The starting design is a nanobody whose three CDR loops lie across a helix and a neighboring strand of a putative pre-16S rRNA nuclease from a Clostridiales bacterium. All structures and binding outcomes here are computationally predicted, not measured.

Target: MIIMGIDFGDARMGIAFCDEEERMAFAKETVKVTSLDQAAEEAVLKAKEEGARLLVVGMPRNMDGSLGPRAEKTWRFIALLQSKCELPVETVDERLTTMAAHTLLHEAGIKKGRSKGVVDALAAKLILESFMKRYKRE

Starting nanobody: QVQLQESGGGLVQAGGSLRLSCKASGIIVRFNVMTWYRQAPGKERELVALILSSGGSYTVDSVKGRFTISRDNVQNTVYLEMNNLKPEDTAVYYCNAKSHRDYGDYWGQGTQVTVSS

Numbering is sequential along each chain, not by an antibody scheme. In CDR2, Leu50 and Tyr58 cover the target's helix from Trp75 to Ala79, while CDR1 meets the strand at target Val89. From CDR3, His100 hydrogen-bonds to target Glu90 and Arg101 forms a salt bridge with target Glu138. The best design so far serves as the template for each round.

Round 1 changes Asn32 to His and Gly56 to Leu. The asparagine hydrogen-bonds to the backbone of target Val89, and the glycine grazes target Trp75. The modelled interaction gets much weaker, with no reliable pose. A lost bond or added bulk could be responsible.

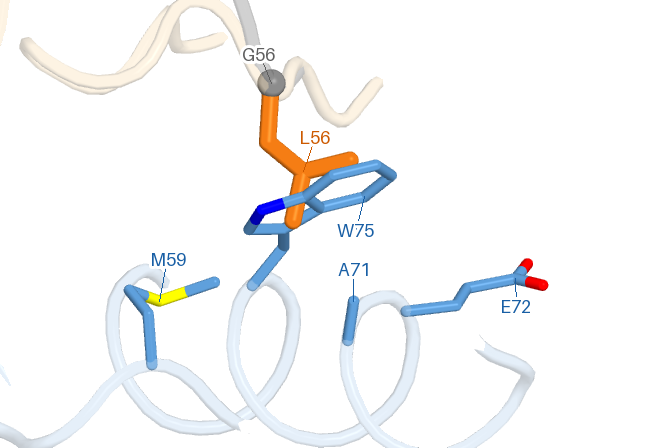
Gly56 to Leu overlaid on the earlier pose near target Glu72 and Trp75, with the old residue gray, the new orange and the target blue. Throughout, dashed lines are the polar contacts of just the one model drawn; the text follows the consensus of the predictions, so the two can differ.

Round 2 takes Tyr58 to Gln, replacing a ring that rests on target Trp75, Arg76 and Ala79. The calculation disfavors it and leaves the placement uncertain. Glutamine probably cannot cover the helix as a broad aromatic face does.

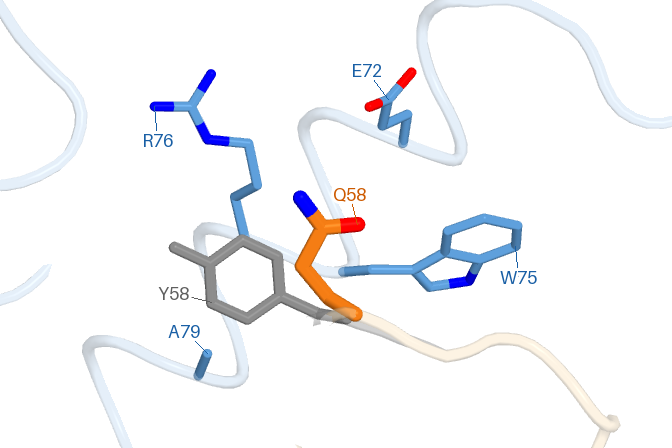
Tyr58 to Gln overlaid on the earlier pose, with target Trp75, Arg76 and Ala79.

In round 3 the replacement is Gly56 to Val, where CDR2 skims target Trp75. The modelled interaction becomes much stronger, and this is the new template. Valine packs against the tryptophan and the pose shifts: binder Arg30 reaches target Tyr135, and binder Phe31 gains target Met1 and Leu54. The binder gives up the Asn32 hydrogen bond and Leu50's contacts with target Ile78 and Ala79. The gain may owe as much to this reseating as to the valine's own contact.

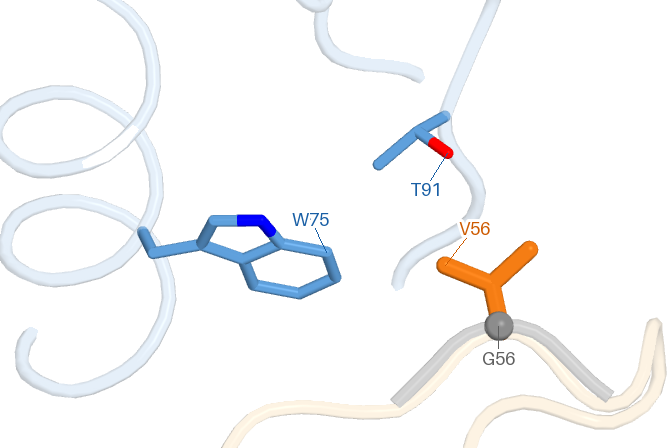
Gly56 to Val beside target Trp75 and Thr91, with the old binder overlaid on the new pose.

Round 4 changes Asp105 to Ser in CDR3, where the aspartate lies against target Glu86, acid beside acid. The calculation strongly disfavors this and finds no dependable pose. Removing a like charge ought to help, so the contacts do not explain the result.

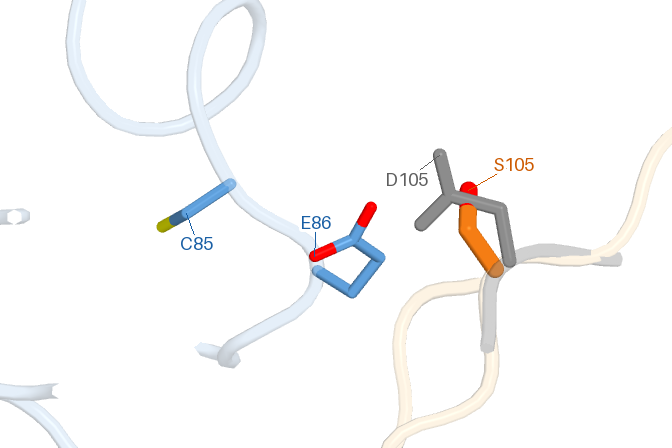
Asp105 to Ser overlaid on the earlier pose, with target Cys85 and Glu86.

Round 5 takes Phe31 to Tyr. This CDR1 ring sits among target Met1, Leu54, Glu90, Phe131 and Tyr135. Predicted binding falls sharply, and the pose is uncertain. The largely hydrophobic pocket may have neither room nor a well-placed partner for a hydroxyl.

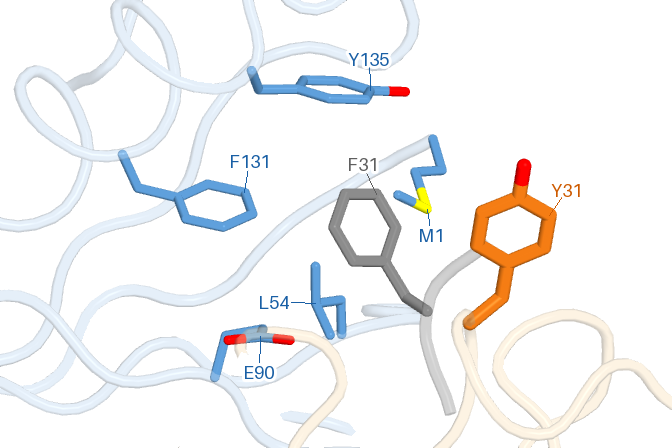
Phe31 to Tyr overlaid on the earlier pose, with target Met1, Leu54, Phe131 and Tyr135.

Round 6 pairs Phe31 to Ile, in that pocket, with Lys98 to Leu in CDR3. The lysine hydrogen-bonds to the backbone of target Gln82 and Cys85 and lies along Glu86 and Leu87. The pair is heavily disfavored by the calculation. No clear pose emerges, and either replacement could be the cause.

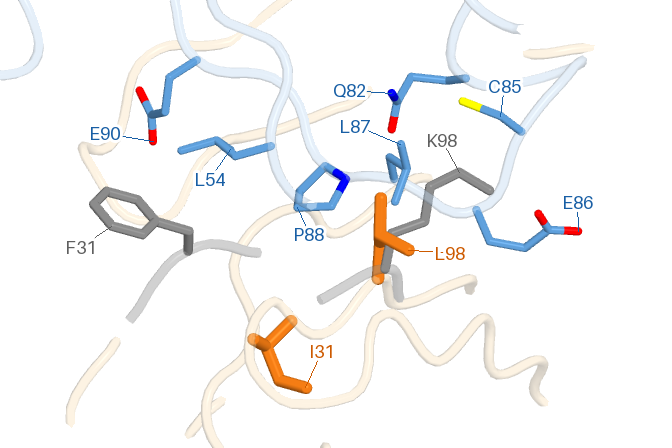
Lys98 to Leu and Phe31 to Ile overlaid on the earlier pose, with target Leu54, Gln82, Cys85 and Glu90.

Round 7 makes two CDR3 replacements, Ser99 to Ala and Tyr103 to Phe. The serine brushes target Glu86 and Pro88, while the tyrosine leans on target Arg53 and Leu87. The modelled interaction is far weaker, without a settled pose. Each removes a hydroxyl, and this round cannot say which matters.

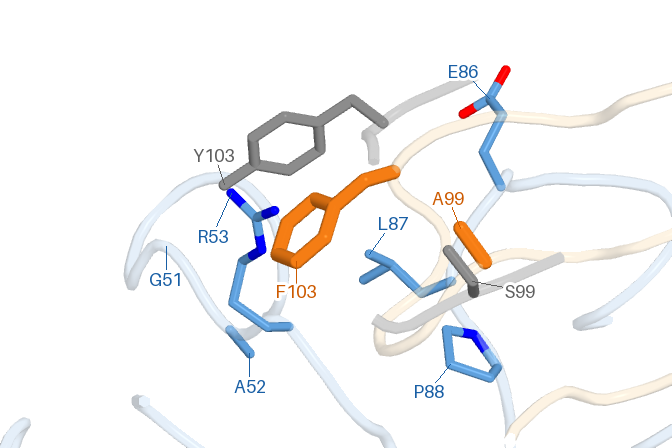
Tyr103 to Phe and Ser99 to Ala overlaid on the earlier pose, with target Arg53, Glu86, Leu87 and Pro88.

Round 8 tests Lys98 to Leu alone, removing the amine that bonds to target Gln82 and Cys85. The calculation strongly disfavors it and cannot place the binder confidently. Lysine likely caps the exposed carbonyls at the end of the helix, which leucine cannot do. That loss could suffice to explain round 6.

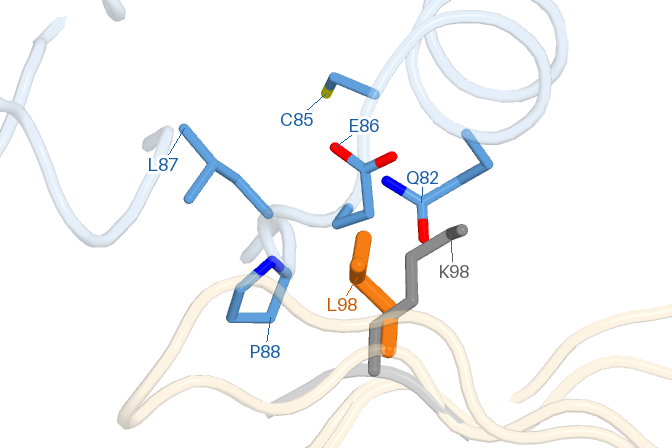
Lys98 to Leu overlaid on the earlier pose, with target Gln82, Cys85 and Glu86.

Round 9 isolates Tyr103 to Phe, beside target Arg53 and Leu87. The modelled interaction is essentially unchanged, and the template keeps tyrosine. Phenylalanine still lies against Arg53 but loses Leu87, so the hydroxyl seems dispensable. Suspicion for round 7 moves to Ser99 to Ala, or to the combination.

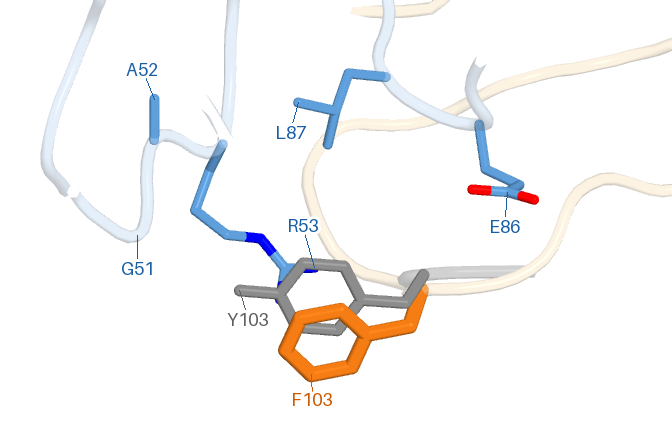
Tyr103 to Phe with target Arg53 and Leu87.

Round 10 combines Ser54 to His in CDR2 with Gly104 to Arg in CDR3. The serine hydrogen-bonds to target Glu90, and the glycine just reaches target Glu86. Predicted binding is much weaker, with no trustworthy pose. Both add considerable bulk, so crowding at either site is plausible.

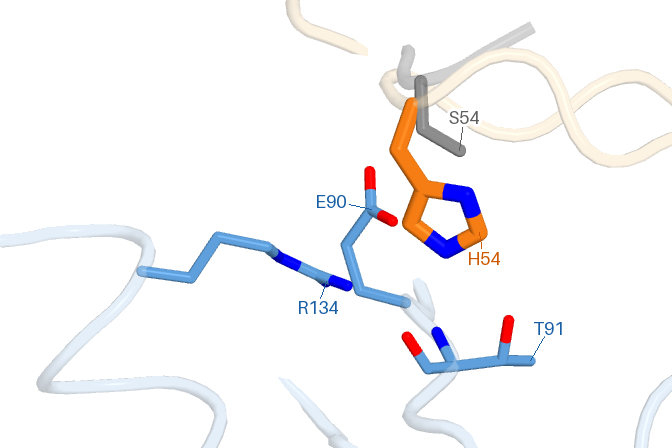
Ser54 to His overlaid on the earlier pose, with target Glu90, Thr91 and Arg134.

Round 11 changes Phe31 to Met, in the pocket lined by target Leu54, Phe131 and Tyr135. The modelled interaction weakens greatly and the placement is again unresolved. Taken with the tyrosine result, this suggests that the pocket prefers a side chain both flat and nonpolar.

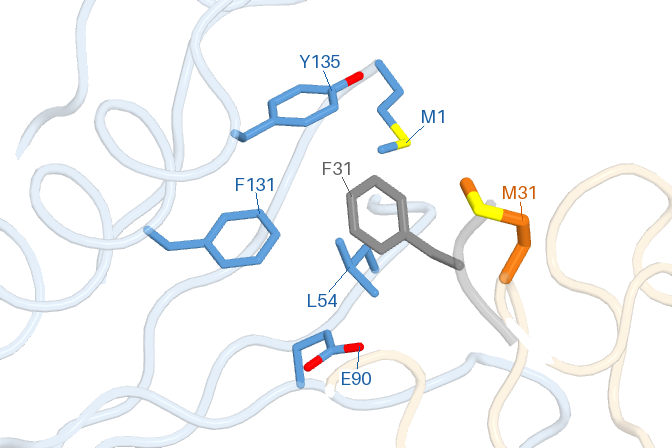
Phe31 to Met overlaid on the earlier pose, with target Leu54, Phe131 and Tyr135.

Round 12 takes Val33 to Thr in CDR1, where valine touches target Gln82, Pro88 and Val89. The calculation favors it, and it joins the template. Threonine keeps the packing against Gln82 and Pro88 and hydrogen-bonds to the Val89 backbone, while binder Lys98 gains packing against target Cys85. The likely benefit is a polar partner for the strand's edge with almost no change in shape.

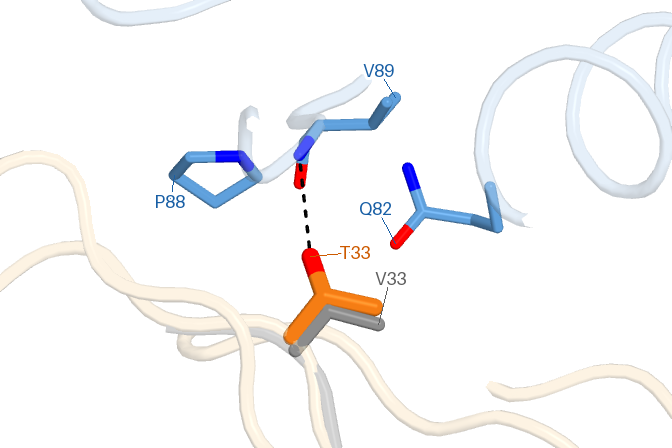
Val33 to Thr with target Gln82, Pro88 and Val89.

Round 13 combines Val56 to Gly with Asp105 to Ser. The valine rests on target Trp75, and the aspartate still adjoins target Glu86. The modelled interaction gets stronger, so both are carried forward. Ser105 hydrogen-bonds to Glu86 through side chain and backbone, while Gly56 hardly meets Trp75. Binder Arg30 gains a bond to the backbone of target Glu138, binder Ser53 bonds to target Glu90, and binder Leu50 regains target Ile78. Against that, binder Tyr58 loses a bond to target Glu72 and binder Lys98 loses some packing.

Trading repulsion for hydrogen bonds is a plausible explanation, but neither replacement can be credited alone. Rounds 3 and 4 point the opposite way, so the effects apparently depend on each other or on Thr33.

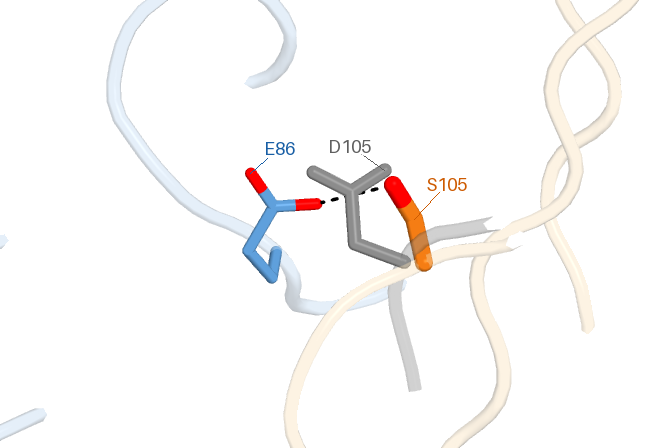
Asp105 to Ser with target Glu86.

Round 14 changes Thr33 to Ile and Ser105 to Leu, removing the hydroxyls that bond to target Val89 and Glu86. The calculation disfavors this by a wide margin and yields no convincing pose. Larger nonpolar side chains probably suit one or both sites poorly.

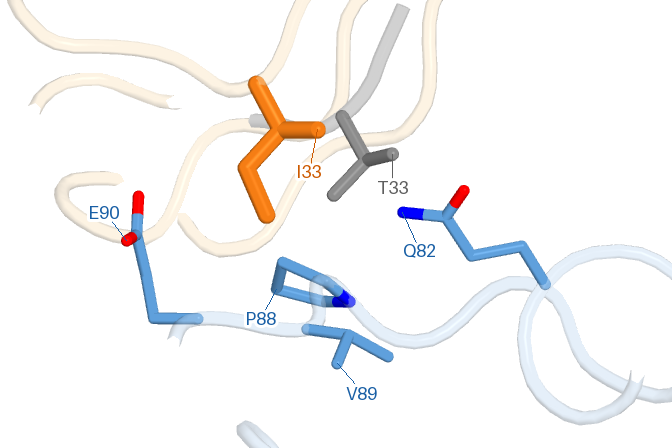
Thr33 to Ile with target Gln82, Pro88 and Val89.

Round 15 brings Leu52 to His in CDR2 and Arg101 to Asp in CDR3. The leucine nestles among target Trp75, Val89, Glu90 and Thr91, while the arginine now only grazes target Arg53. The modelled interaction gets much weaker. Histidine keeps Trp75 and bonds to the Val89 backbone but loses the other packing, and aspartate finds no steady partner. Binder Asn32, Tyr37 and Lys98 gain contacts, yet binder Arg30 lets go of target Tyr135 and Glu138. The losses seem to outweigh the gains, though the two replacements cannot be separated.

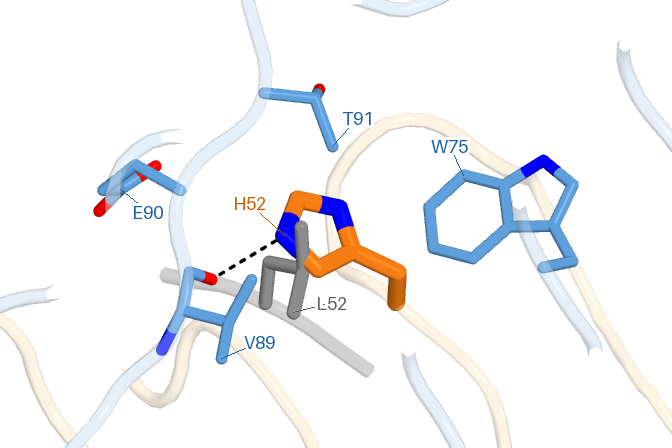
Leu52 to His with target Trp75, Val89, Glu90 and Thr91.

Round 16 joins Tyr58 to Lys with Ser99 to Gly. The tyrosine covers target Trp75, Arg76 and Ala79, and the serine lightly contacts target Arg53, Glu86 and Pro88. Predicted binding drops steeply, leaving the pose in doubt. Lysine may be repelled by Arg76, or glycine may loosen CDR3.

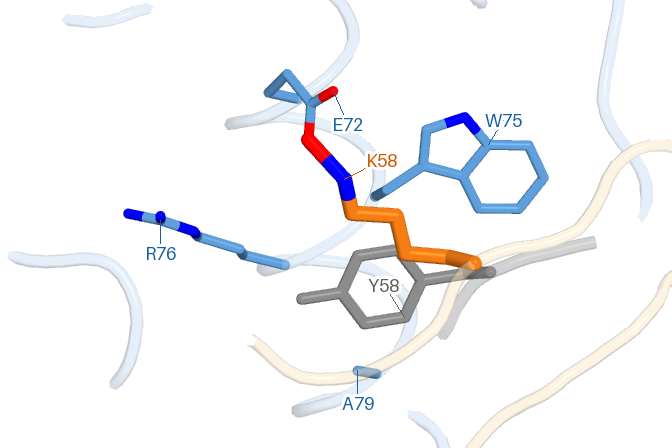
Tyr58 to Lys overlaid on the earlier pose, with target Trp75, Arg76 and Ala79.

Round 17 changes Phe31 to Ile, in the pocket by target Leu54, and Leu52 to Tyr, between target Trp75 and the strand. The calculation strongly disfavors the pair and gives no reliable placement. Isoleucine may underfill its site, and tyrosine may overfill the other.

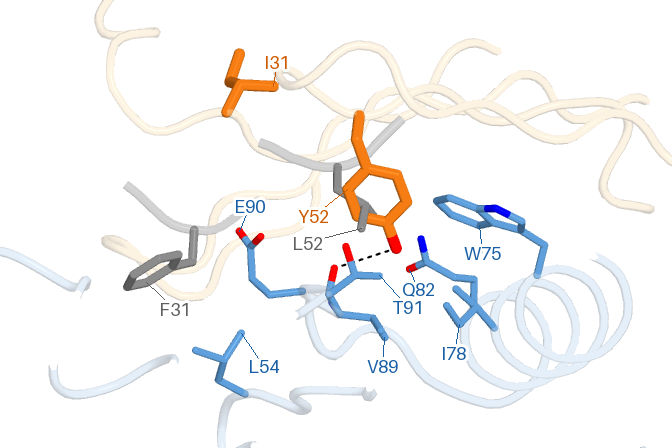
Leu52 to Tyr and Phe31 to Ile overlaid on the earlier pose, with target Leu54, Trp75, Val89 and Glu90.

The best design is the template from round 13, which differs from the start only by Val33 to Thr and Asp105 to Ser. Its modelled interaction is far stronger than the starting one, and its interface is predicted with confidence.

Best design: QVQLQESGGGLVQAGGSLRLSCKASGIIVRFNTMTWYRQAPGKERELVALILSSGGSYTVDSVKGRFTISRDNVQNTVYLEMNNLKPEDTAVYYCNAKSHRDYGSYWGQGTQVTVSS

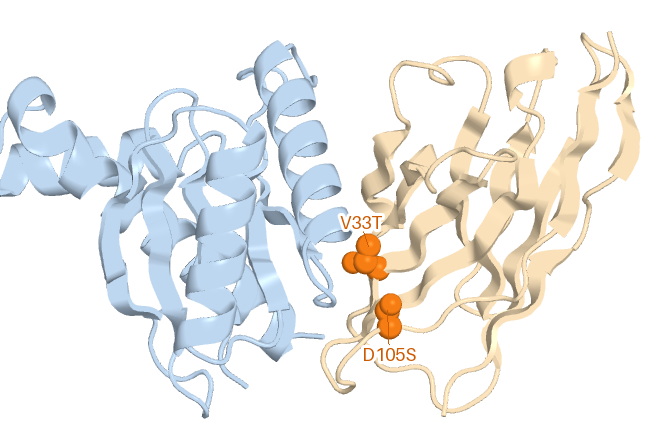
The final complex, with the target pale blue, the binder pale orange and the side chains changed from the start as orange spheres.

Against this target, the predictions favor closely fitted packing around a set of hydrogen bonds. The packing comes from binder Phe31 in the hydrophobic pocket, Leu52 between helix and strand, and Tyr58 on the helix, with either Tyr or Phe at 103 against target Arg53. The target's exposed backbone is best served by binder Lys98 at the helix end and Thr33 at the strand edge, with Arg30 holding target Tyr135 and Glu138. Small polar residues meet the target's acids: binder Ser53 and Ser54 at Glu90, and Ser105 at Glu86, although that serine is favored only alongside Thr33 and Gly56.

The predictions argue against adding a hydroxyl to Phe31, removing the rings at binder positions 31 or 58, or making 98 nonpolar. Less certainly, since the evidence comes from paired replacements, they disfavor disturbing Leu52 or Ser99 and putting bulk where small residues form hydrogen bonds.